# Design review: a minibinder for a cyclic nucleotide-binding protein

The target is a cyclic nucleotide-binding domain-containing protein from Actinomycetota.

Target sequence: MTKFVDEVANIPLFSACSKKDLQRLSRAADELSISAGTDLTVEGTIGREAFVLLSGRAAVLKAGVKVATLGPGDHFGELSLLDGGLRTATVTATTDLTVLVLSKPAFNGVLDEIPTLAHKLLVSVAHRLRESEQSLNH

Starting binder sequence: MSERVRRFFEELERDIEKGLARPRINVKVLIYSIRARIEDIRRSSSPEERRQVARAGRELKAKYAARFAEADRRSKEIAREDAEEEARR

Every structure and every effect on binding described here is computed, not measured.

## Design 1: D40→E and S75→A

In the starting binder, D40 on helix 2 grazes target P105, and S75 on helix 3 grazes target T38. Predicted affinity rises, and this design becomes the incumbent.

Both new residues make the same marginal contacts as before, so the interface does not explain the gain. Glutamate and alanine favor helices more than the residues they replace, which may steady the binder.

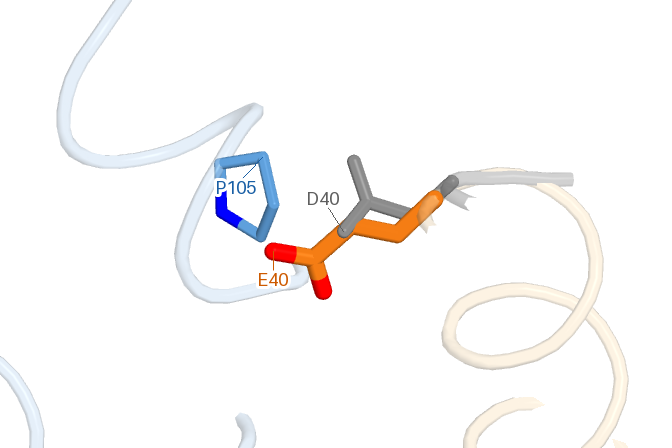
D40→E beside target P105, with the old side chain gray, the new one orange and the target in blue. In every panel, a dashed line is a polar contact in that particular model; the discussion ignores those that don't recur across predictions.

## Design 2: R24→K and N26→S

In the binder's loop, R24 hydrogen-bonds to the backbone of target G37 and pairs backbone to backbone with D39. Binder N26 rests against target I34 and T38, hydrogen-bonding to the latter. The pair raises predicted affinity and is carried forward.

K24 keeps only the D39 bond. S26 gives up the asparagine's contacts for its own backbone bond to target D39, and binder V29 now meets target L40. Closer backbone pairing with this strand may outweigh the lost contacts, though neither substitution can be credited alone.

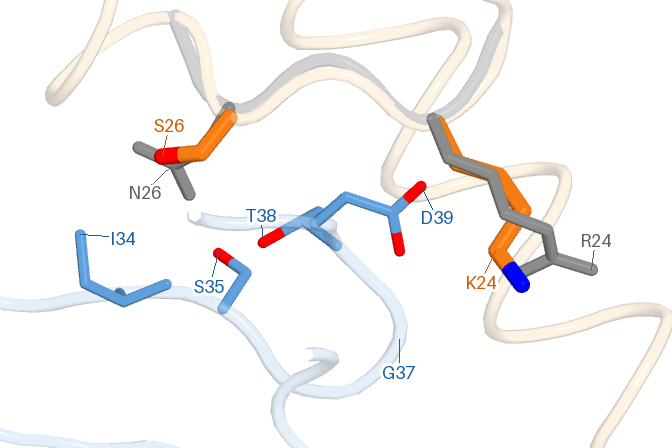
R24→K and N26→S with target I34, S35, G37, T38 and D39.

## Design 3: K24→R and A36→S

Binder K24 shares a backbone hydrogen bond with target D39, while binder A36, on helix 2, lies just within reach of target S103. Predicted affinity holds about level, so the incumbent stays.

R24 keeps the D39 bond without recovering the one to G37, and S36 remains peripheral. A bond made through the backbone probably leaves little to choose between lysine and arginine.

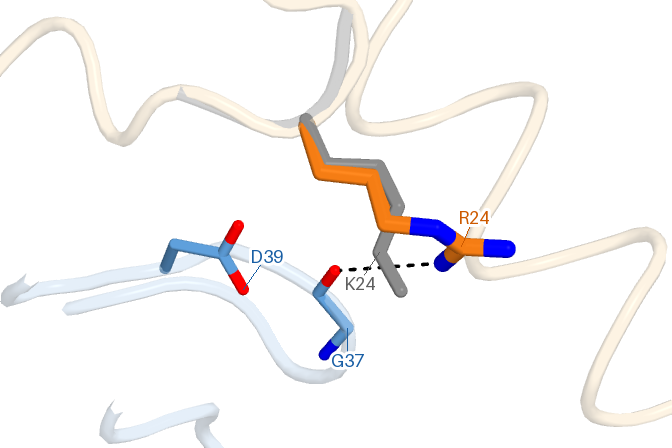
K24→R near target G37 and D39.

## Design 4: K24→T and A79→Q

The loop's K24 pairs with target D39, and binder A79 on helix 3 brushes target A36 and G37. Predicted affinity falls sharply, and neither substitution is kept.

The complex cannot be modelled reliably, leaving no new contacts to read. A β-branched threonine might disturb the loop, or glutamine might crowd the target where alanine fits.

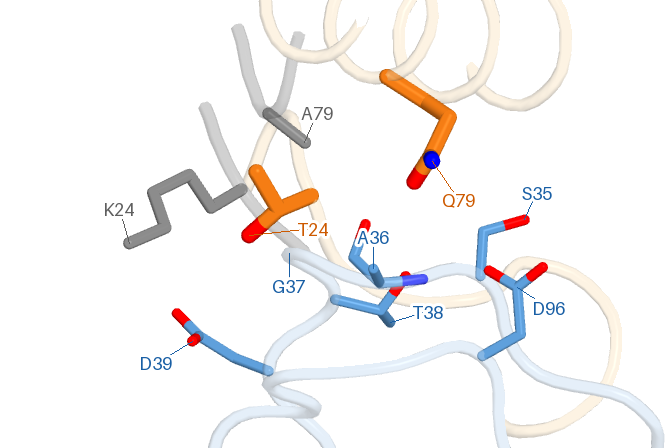
K24→T and A79→Q with target S35 through D39 and D96.

## Design 5: K28→P and Y32→H

On binder helix 2, K28 hydrogen-bonds to the backbone of target S33. Binder Y32 lies across target D30, E49, V101, L102 and S103, and bonds to the S103 backbone. There is little change in predicted affinity, and the incumbent stands.

P28 skims target L32, S33 and I34. H32 hydrogen-bonds to target D30 and contacts L32 and V101, while binder V29 loses target L40. Histidine's flat, polar ring may be an adequate substitute, or a cost at one position may cancel a gain at the other.

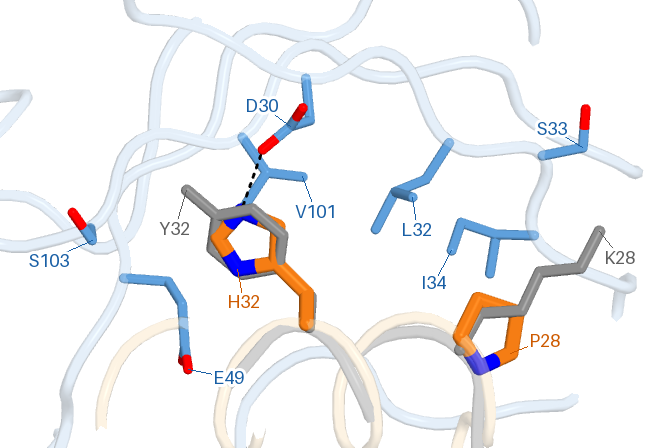
K28→P and Y32→H among target D30, L32, S33, I34, E49, V101 and S103.

## Design 6: S26→N and K28→Q

Binder S26 pairs with the backbone of target D39, and binder K28 bonds to that of target S33. Predicted affinity is essentially unchanged, and the pair is not adopted.

N26 regains its contacts with target I34 and T38, including the T38 hydrogen bond, while keeping the D39 pairing. Q28 only brushes target L32 and S33, and binder V29 loses target L40. Serine is thus not required for the pairing, and these gains and losses may balance.

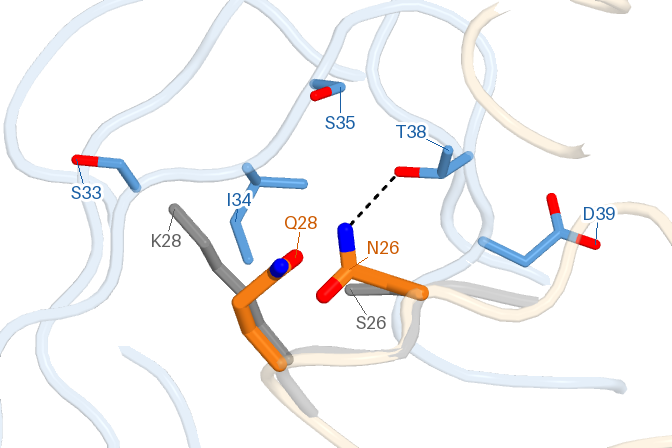
S26→N and K28→Q beside target S33, I34, S35, T38 and D39.

## Design 7: Y32→L and A36→L

Binder Y32 spans target D30, E49 and V101 through S103, and binder A36, a turn along the helix, grazes S103. The result is a large fall in predicted affinity, and the incumbent remains.

The leucine at 32 touches target D30, L32 and V101 but loses E49, L102 and S103, hydrogen bond included. The leucine at 36 settles against S103. Losing the ring's broad coverage is a plausible cause, although added bulk at 36 could contribute.

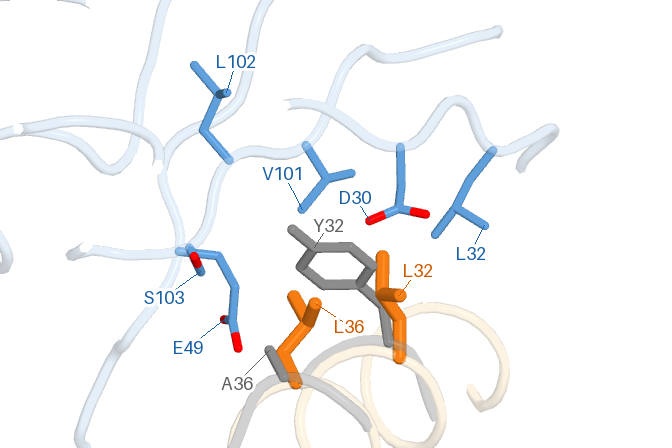
Y32→L and A36→L with target D30, L32, E49 and V101 through S103.

## Design 8: K28→P and L60→V

Binder K28, near the start of helix 2, bonds to the backbone of target S33, whereas L60 on helix 3 has no lasting contact with the target. Predicted affinity rises, making this the new incumbent.

P28 gives up the hydrogen bond and lightly touches target L32, S33 and I34, and V60 stays off the interface. Proline often suits a helix's first turn and may stiffen the junction with the loop. Its share of the gain is uncertain, since it brings no net improvement alongside H32 in design 5.

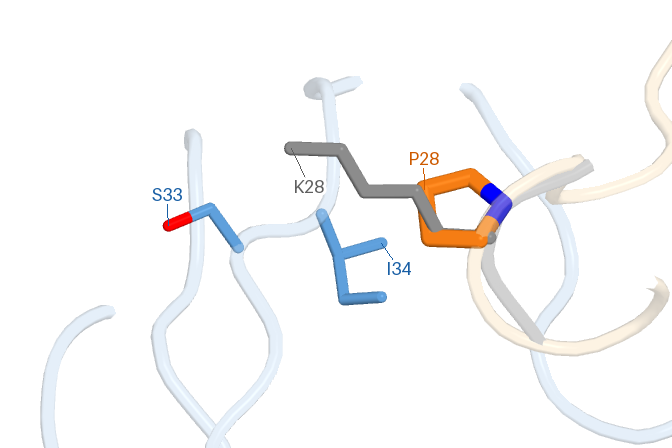
K28→P next to target S33 and I34.

## Design 9: S26→Y and R37→Y

Binder S26 pairs with target D39, and R37 on binder helix 2 leans against target R48 despite their shared positive charge. With tyrosine at both positions, predicted affinity falls steeply and the design is dropped.

No dependable bound arrangement emerges. A large ring at 26 might obstruct the loop's approach to the strand, but the change at 37 could equally be responsible.

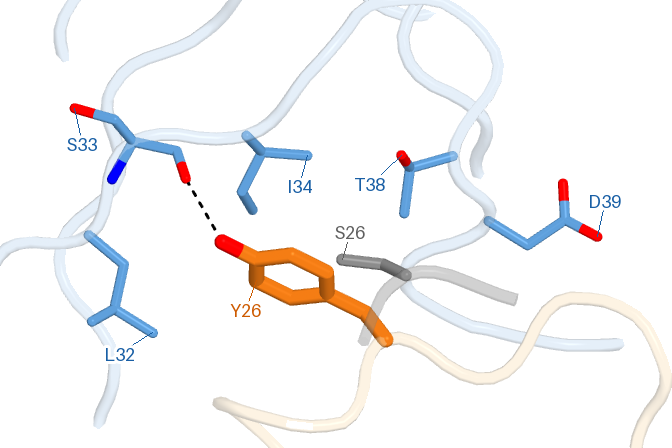
S26→Y with target L32, S33, I34, T38 and D39.

## Design 10: A65→K and E81→R

Neither A65 nor E81, both on binder helix 3, is in consistent contact with the target. Predicted affinity hardly moves, and the incumbent is retained.

The new side chains also stay clear, although binder A79 now rests on target G37. The added positive charge probably lies too far from the interface to matter.

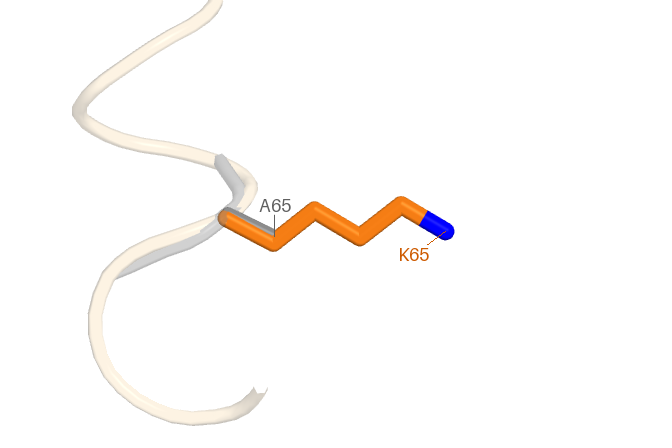
A65→K, with no target residue close enough to draw.

## Design 11: R50→K and D82→E

R50 and D82 also sit on binder helix 3 without a regular partner on the target. This design roughly matches the incumbent in predicted affinity and does not replace it.

K50 and E82 find no partners either, and binder A79 again meets target G37. Both substitutions preserve charge away from the interface, which likely explains the indifference.

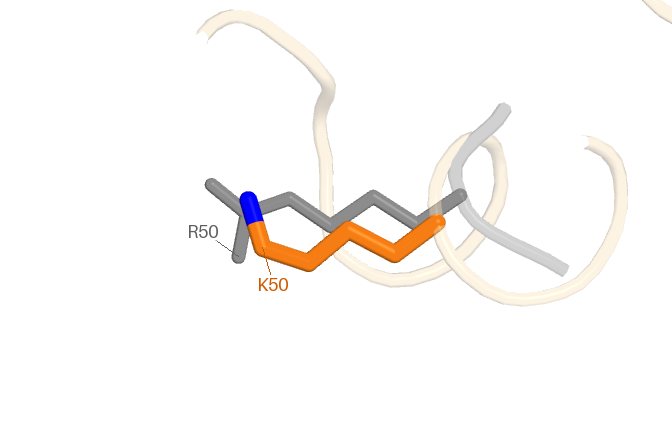
R50→K, with no target residue near enough to appear.

## Design 12: K18→E and I25→V

Binder K18 on helix 1 lies off the interface, while I25 in the loop grazes target T38 and D39. Predicted affinity stays about where it is, as does the incumbent.

E18 remains uninvolved, and V25 keeps the same light contacts, suggesting that isoleucine's extra carbon does little. Binder K24 now lies against target D39 and forms a salt bridge with it, perhaps too exposed to water to add much.

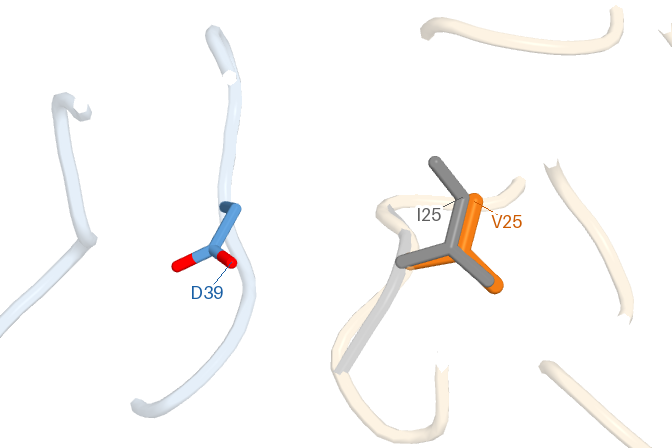
I25→V beside target D39.

## Design 13: I25→P and S26→T

In the binder's loop, I25 brushes target T38 and D39, and S26 pairs with the D39 backbone. Predicted affinity falls far below the incumbent's, and both substitutions are discarded.

P25 grazes only T38. T26 contacts target I34 and bonds to the D39 backbone, but the backbone-to-backbone pairing is gone at both 24 and 26. Binder P28 also gains contact with I34. Proline's restricted geometry, threonine's branching or both probably pull the loop out of register with the strand.

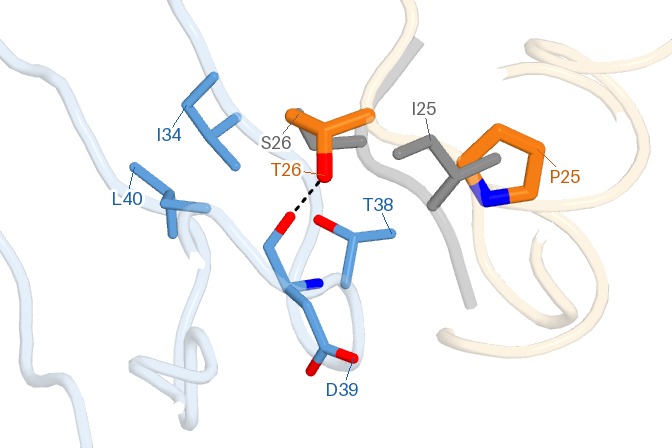
I25→P and S26→T with target I34, T38, D39 and L40.

## Design 14: Y32→I and S33→N

Binder Y32 covers target D30, E49 and V101 through S103, and its neighbor S33 hydrogen-bonds to target E49. A steep fall in predicted affinity leaves the incumbent in place.

I32 reaches only target D30 and L32, while N33 keeps the E49 bond and presses against target R48 and E49. Binder K24 and P28 gain contact with target D39 and L32, respectively, but binder E40 no longer rests on target P105. As in design 7, the missing ring is the likely cause, though it is not isolated.

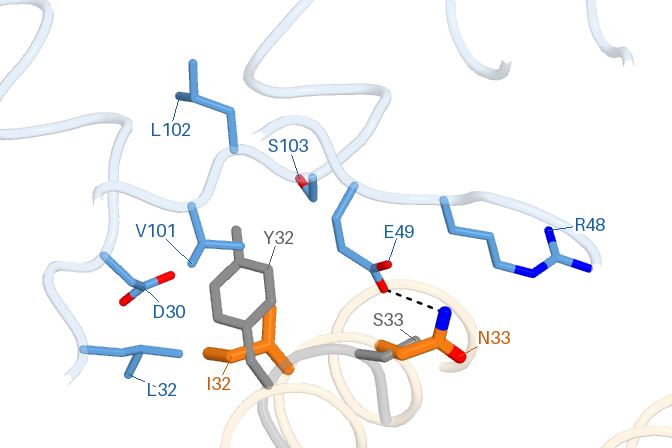
Y32→I and S33→N among target D30, L32, R48, E49 and V101 through S103.

## Design 15: R14→Q and R58→W

Binder R14 on helix 1 and R58 on helix 3 make no sustained contact with the target. Predicted affinity is much the same, so neither substitution is carried forward.

Q14 and W58 likewise stay out of the interface, which is probably why even these marked changes in charge and shape are tolerated.

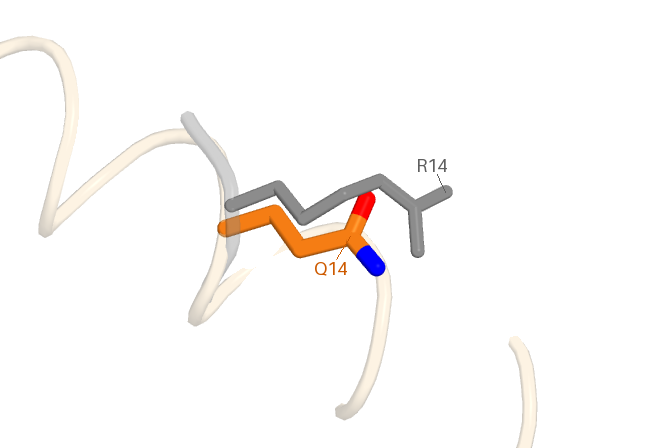
R14→Q, with no target residue within drawing distance.

## Design 16: Y32→F and R35→E

Binder Y32 combines broad ring contact with a hydrogen bond to the backbone of target S103, while R35 on the same helix has no stable target partner. The pair leaves predicted affinity about even, and the incumbent continues.

F32 loses the hydrogen bond but still covers target D30, E49, V101, L102 and S103, and E35 stays unengaged. Set beside leucine and isoleucine, this suggests that the ring matters more than the hydroxyl.

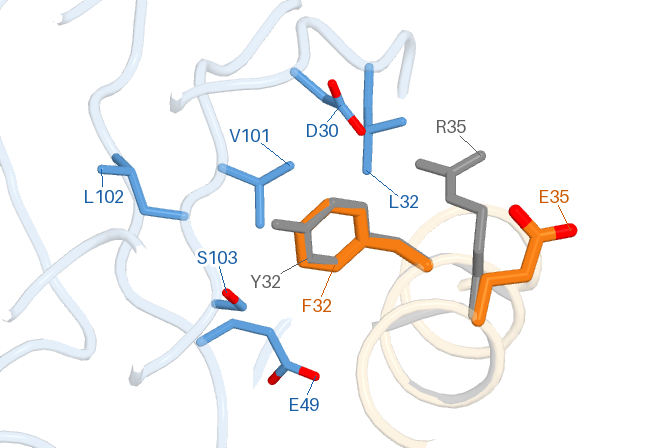
Y32→F and R35→E with target D30, L32, E49 and V101 through S103.

## Design 17: K24→Y and R37→D

Binder K24 pairs with the backbone of target D39, and binder R37 lies against the like-charged target R48. Predicted affinity falls heavily, and the design is set aside.

Y24 keeps the backbone bond and D37 forms a salt bridge with R48, so the new contacts do not explain the loss. The long arginine's contact with R48 may be worth more than charge matching, or position 24 may need a basic side chain near the acidic D39.

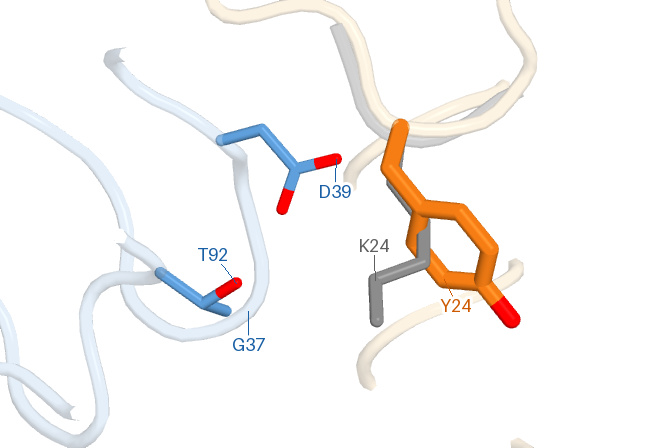
K24→Y near target G37, D39 and T92.

## Design 18: R22→V and P28→T

In the binder's loop, R22 rests on target V42, and binder P28 skims target L32, S33 and I34. No appreciable shift in predicted affinity follows, and the incumbent holds.

V22 maintains the V42 contact, and T28 sits more closely against target L32 and I34. Binder A79 gains target G37, while binder Y32 loses target L102. These exchanges may offset one another, and proline does not appear essential at 28.

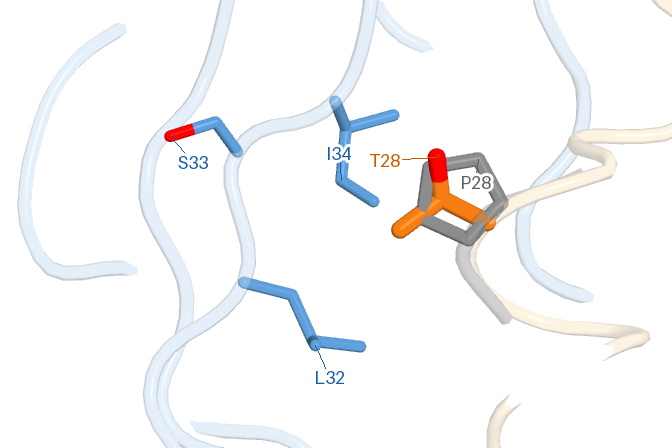
P28→T beside target L32, S33 and I34.

## Design 19: R22→V and I25→T

Binder R22 contacts target V42, and binder I25 lightly touches target T38 and D39. Predicted affinity remains close to that of the incumbent, which is kept.

Here V22 only grazes target D39 and V42, T25 retains the isoleucine's faint contacts, and binder K24 settles against D39. The side chains at 22 and 25 seem to contribute little as long as the loop keeps its shape.

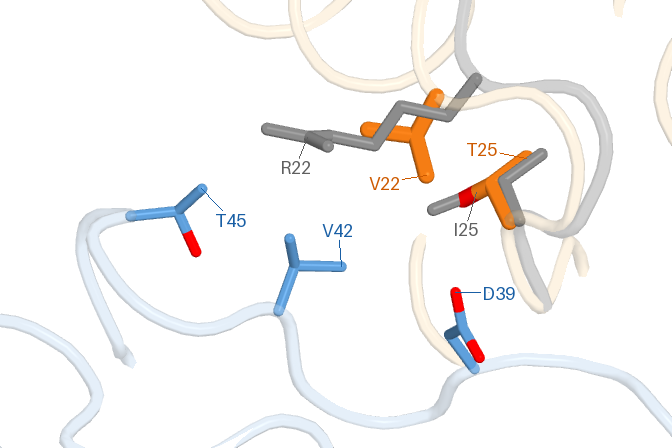
R22→V and I25→T with target D39, V42 and T45.

## Final design: R24→K, N26→S, K28→P, D40→E, L60→V and S75→A

The best overall is design 8, which also carries the substitutions from designs 1 and 2. Its predicted affinity is far above the starting binder's, and its interface is modelled with confidence.

Final binder sequence: MSERVRRFFEELERDIEKGLARPKISVPVLIYSIRARIEEIRRSSSPEERRQVARAGREVKAKYAARFAEADRRAKEIAREDAEEEARR

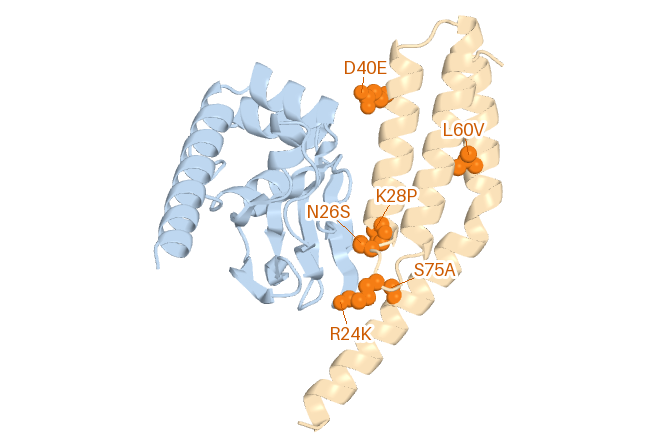
The whole final complex, with the target pale blue, the binder pale orange and the side chains that differ from the start as orange spheres.

## What the predictions favor for this target

The predictions favor a binder loop that pairs with the backbone of target D39 through positions 24 and 26. Lysine or arginine suits 24, serine or asparagine suits 26, and isoleucine, valine or threonine can sit between them.

On helix 2, they favor a flat ring at 32. Tyrosine and phenylalanine both cover target D30, E49 and V101 through S103, and histidine is tolerated alongside P28. The best design has proline at 28, hydrophobic V29 against target F51, small polar S33 bonding to target E49, and long R37 against target R48.

Around this core, binder D15 forms a salt bridge with target R48, and binder R22, E40 and K76 contact target V42, P105 and S35, respectively. Binder D15, V29 and K76 are never varied, so their importance is inferred from structure alone.

Large predicted losses accompany threonine or tyrosine at 24 or 26, proline at 25, leucine or isoleucine at 32, and tyrosine or aspartate at 37, even when the aspartate gains a salt bridge. Each loss comes from a pair of substitutions, so binder N33, L36 and Q79 share the suspicion. Changing charge away from the interface generally leaves predicted affinity level.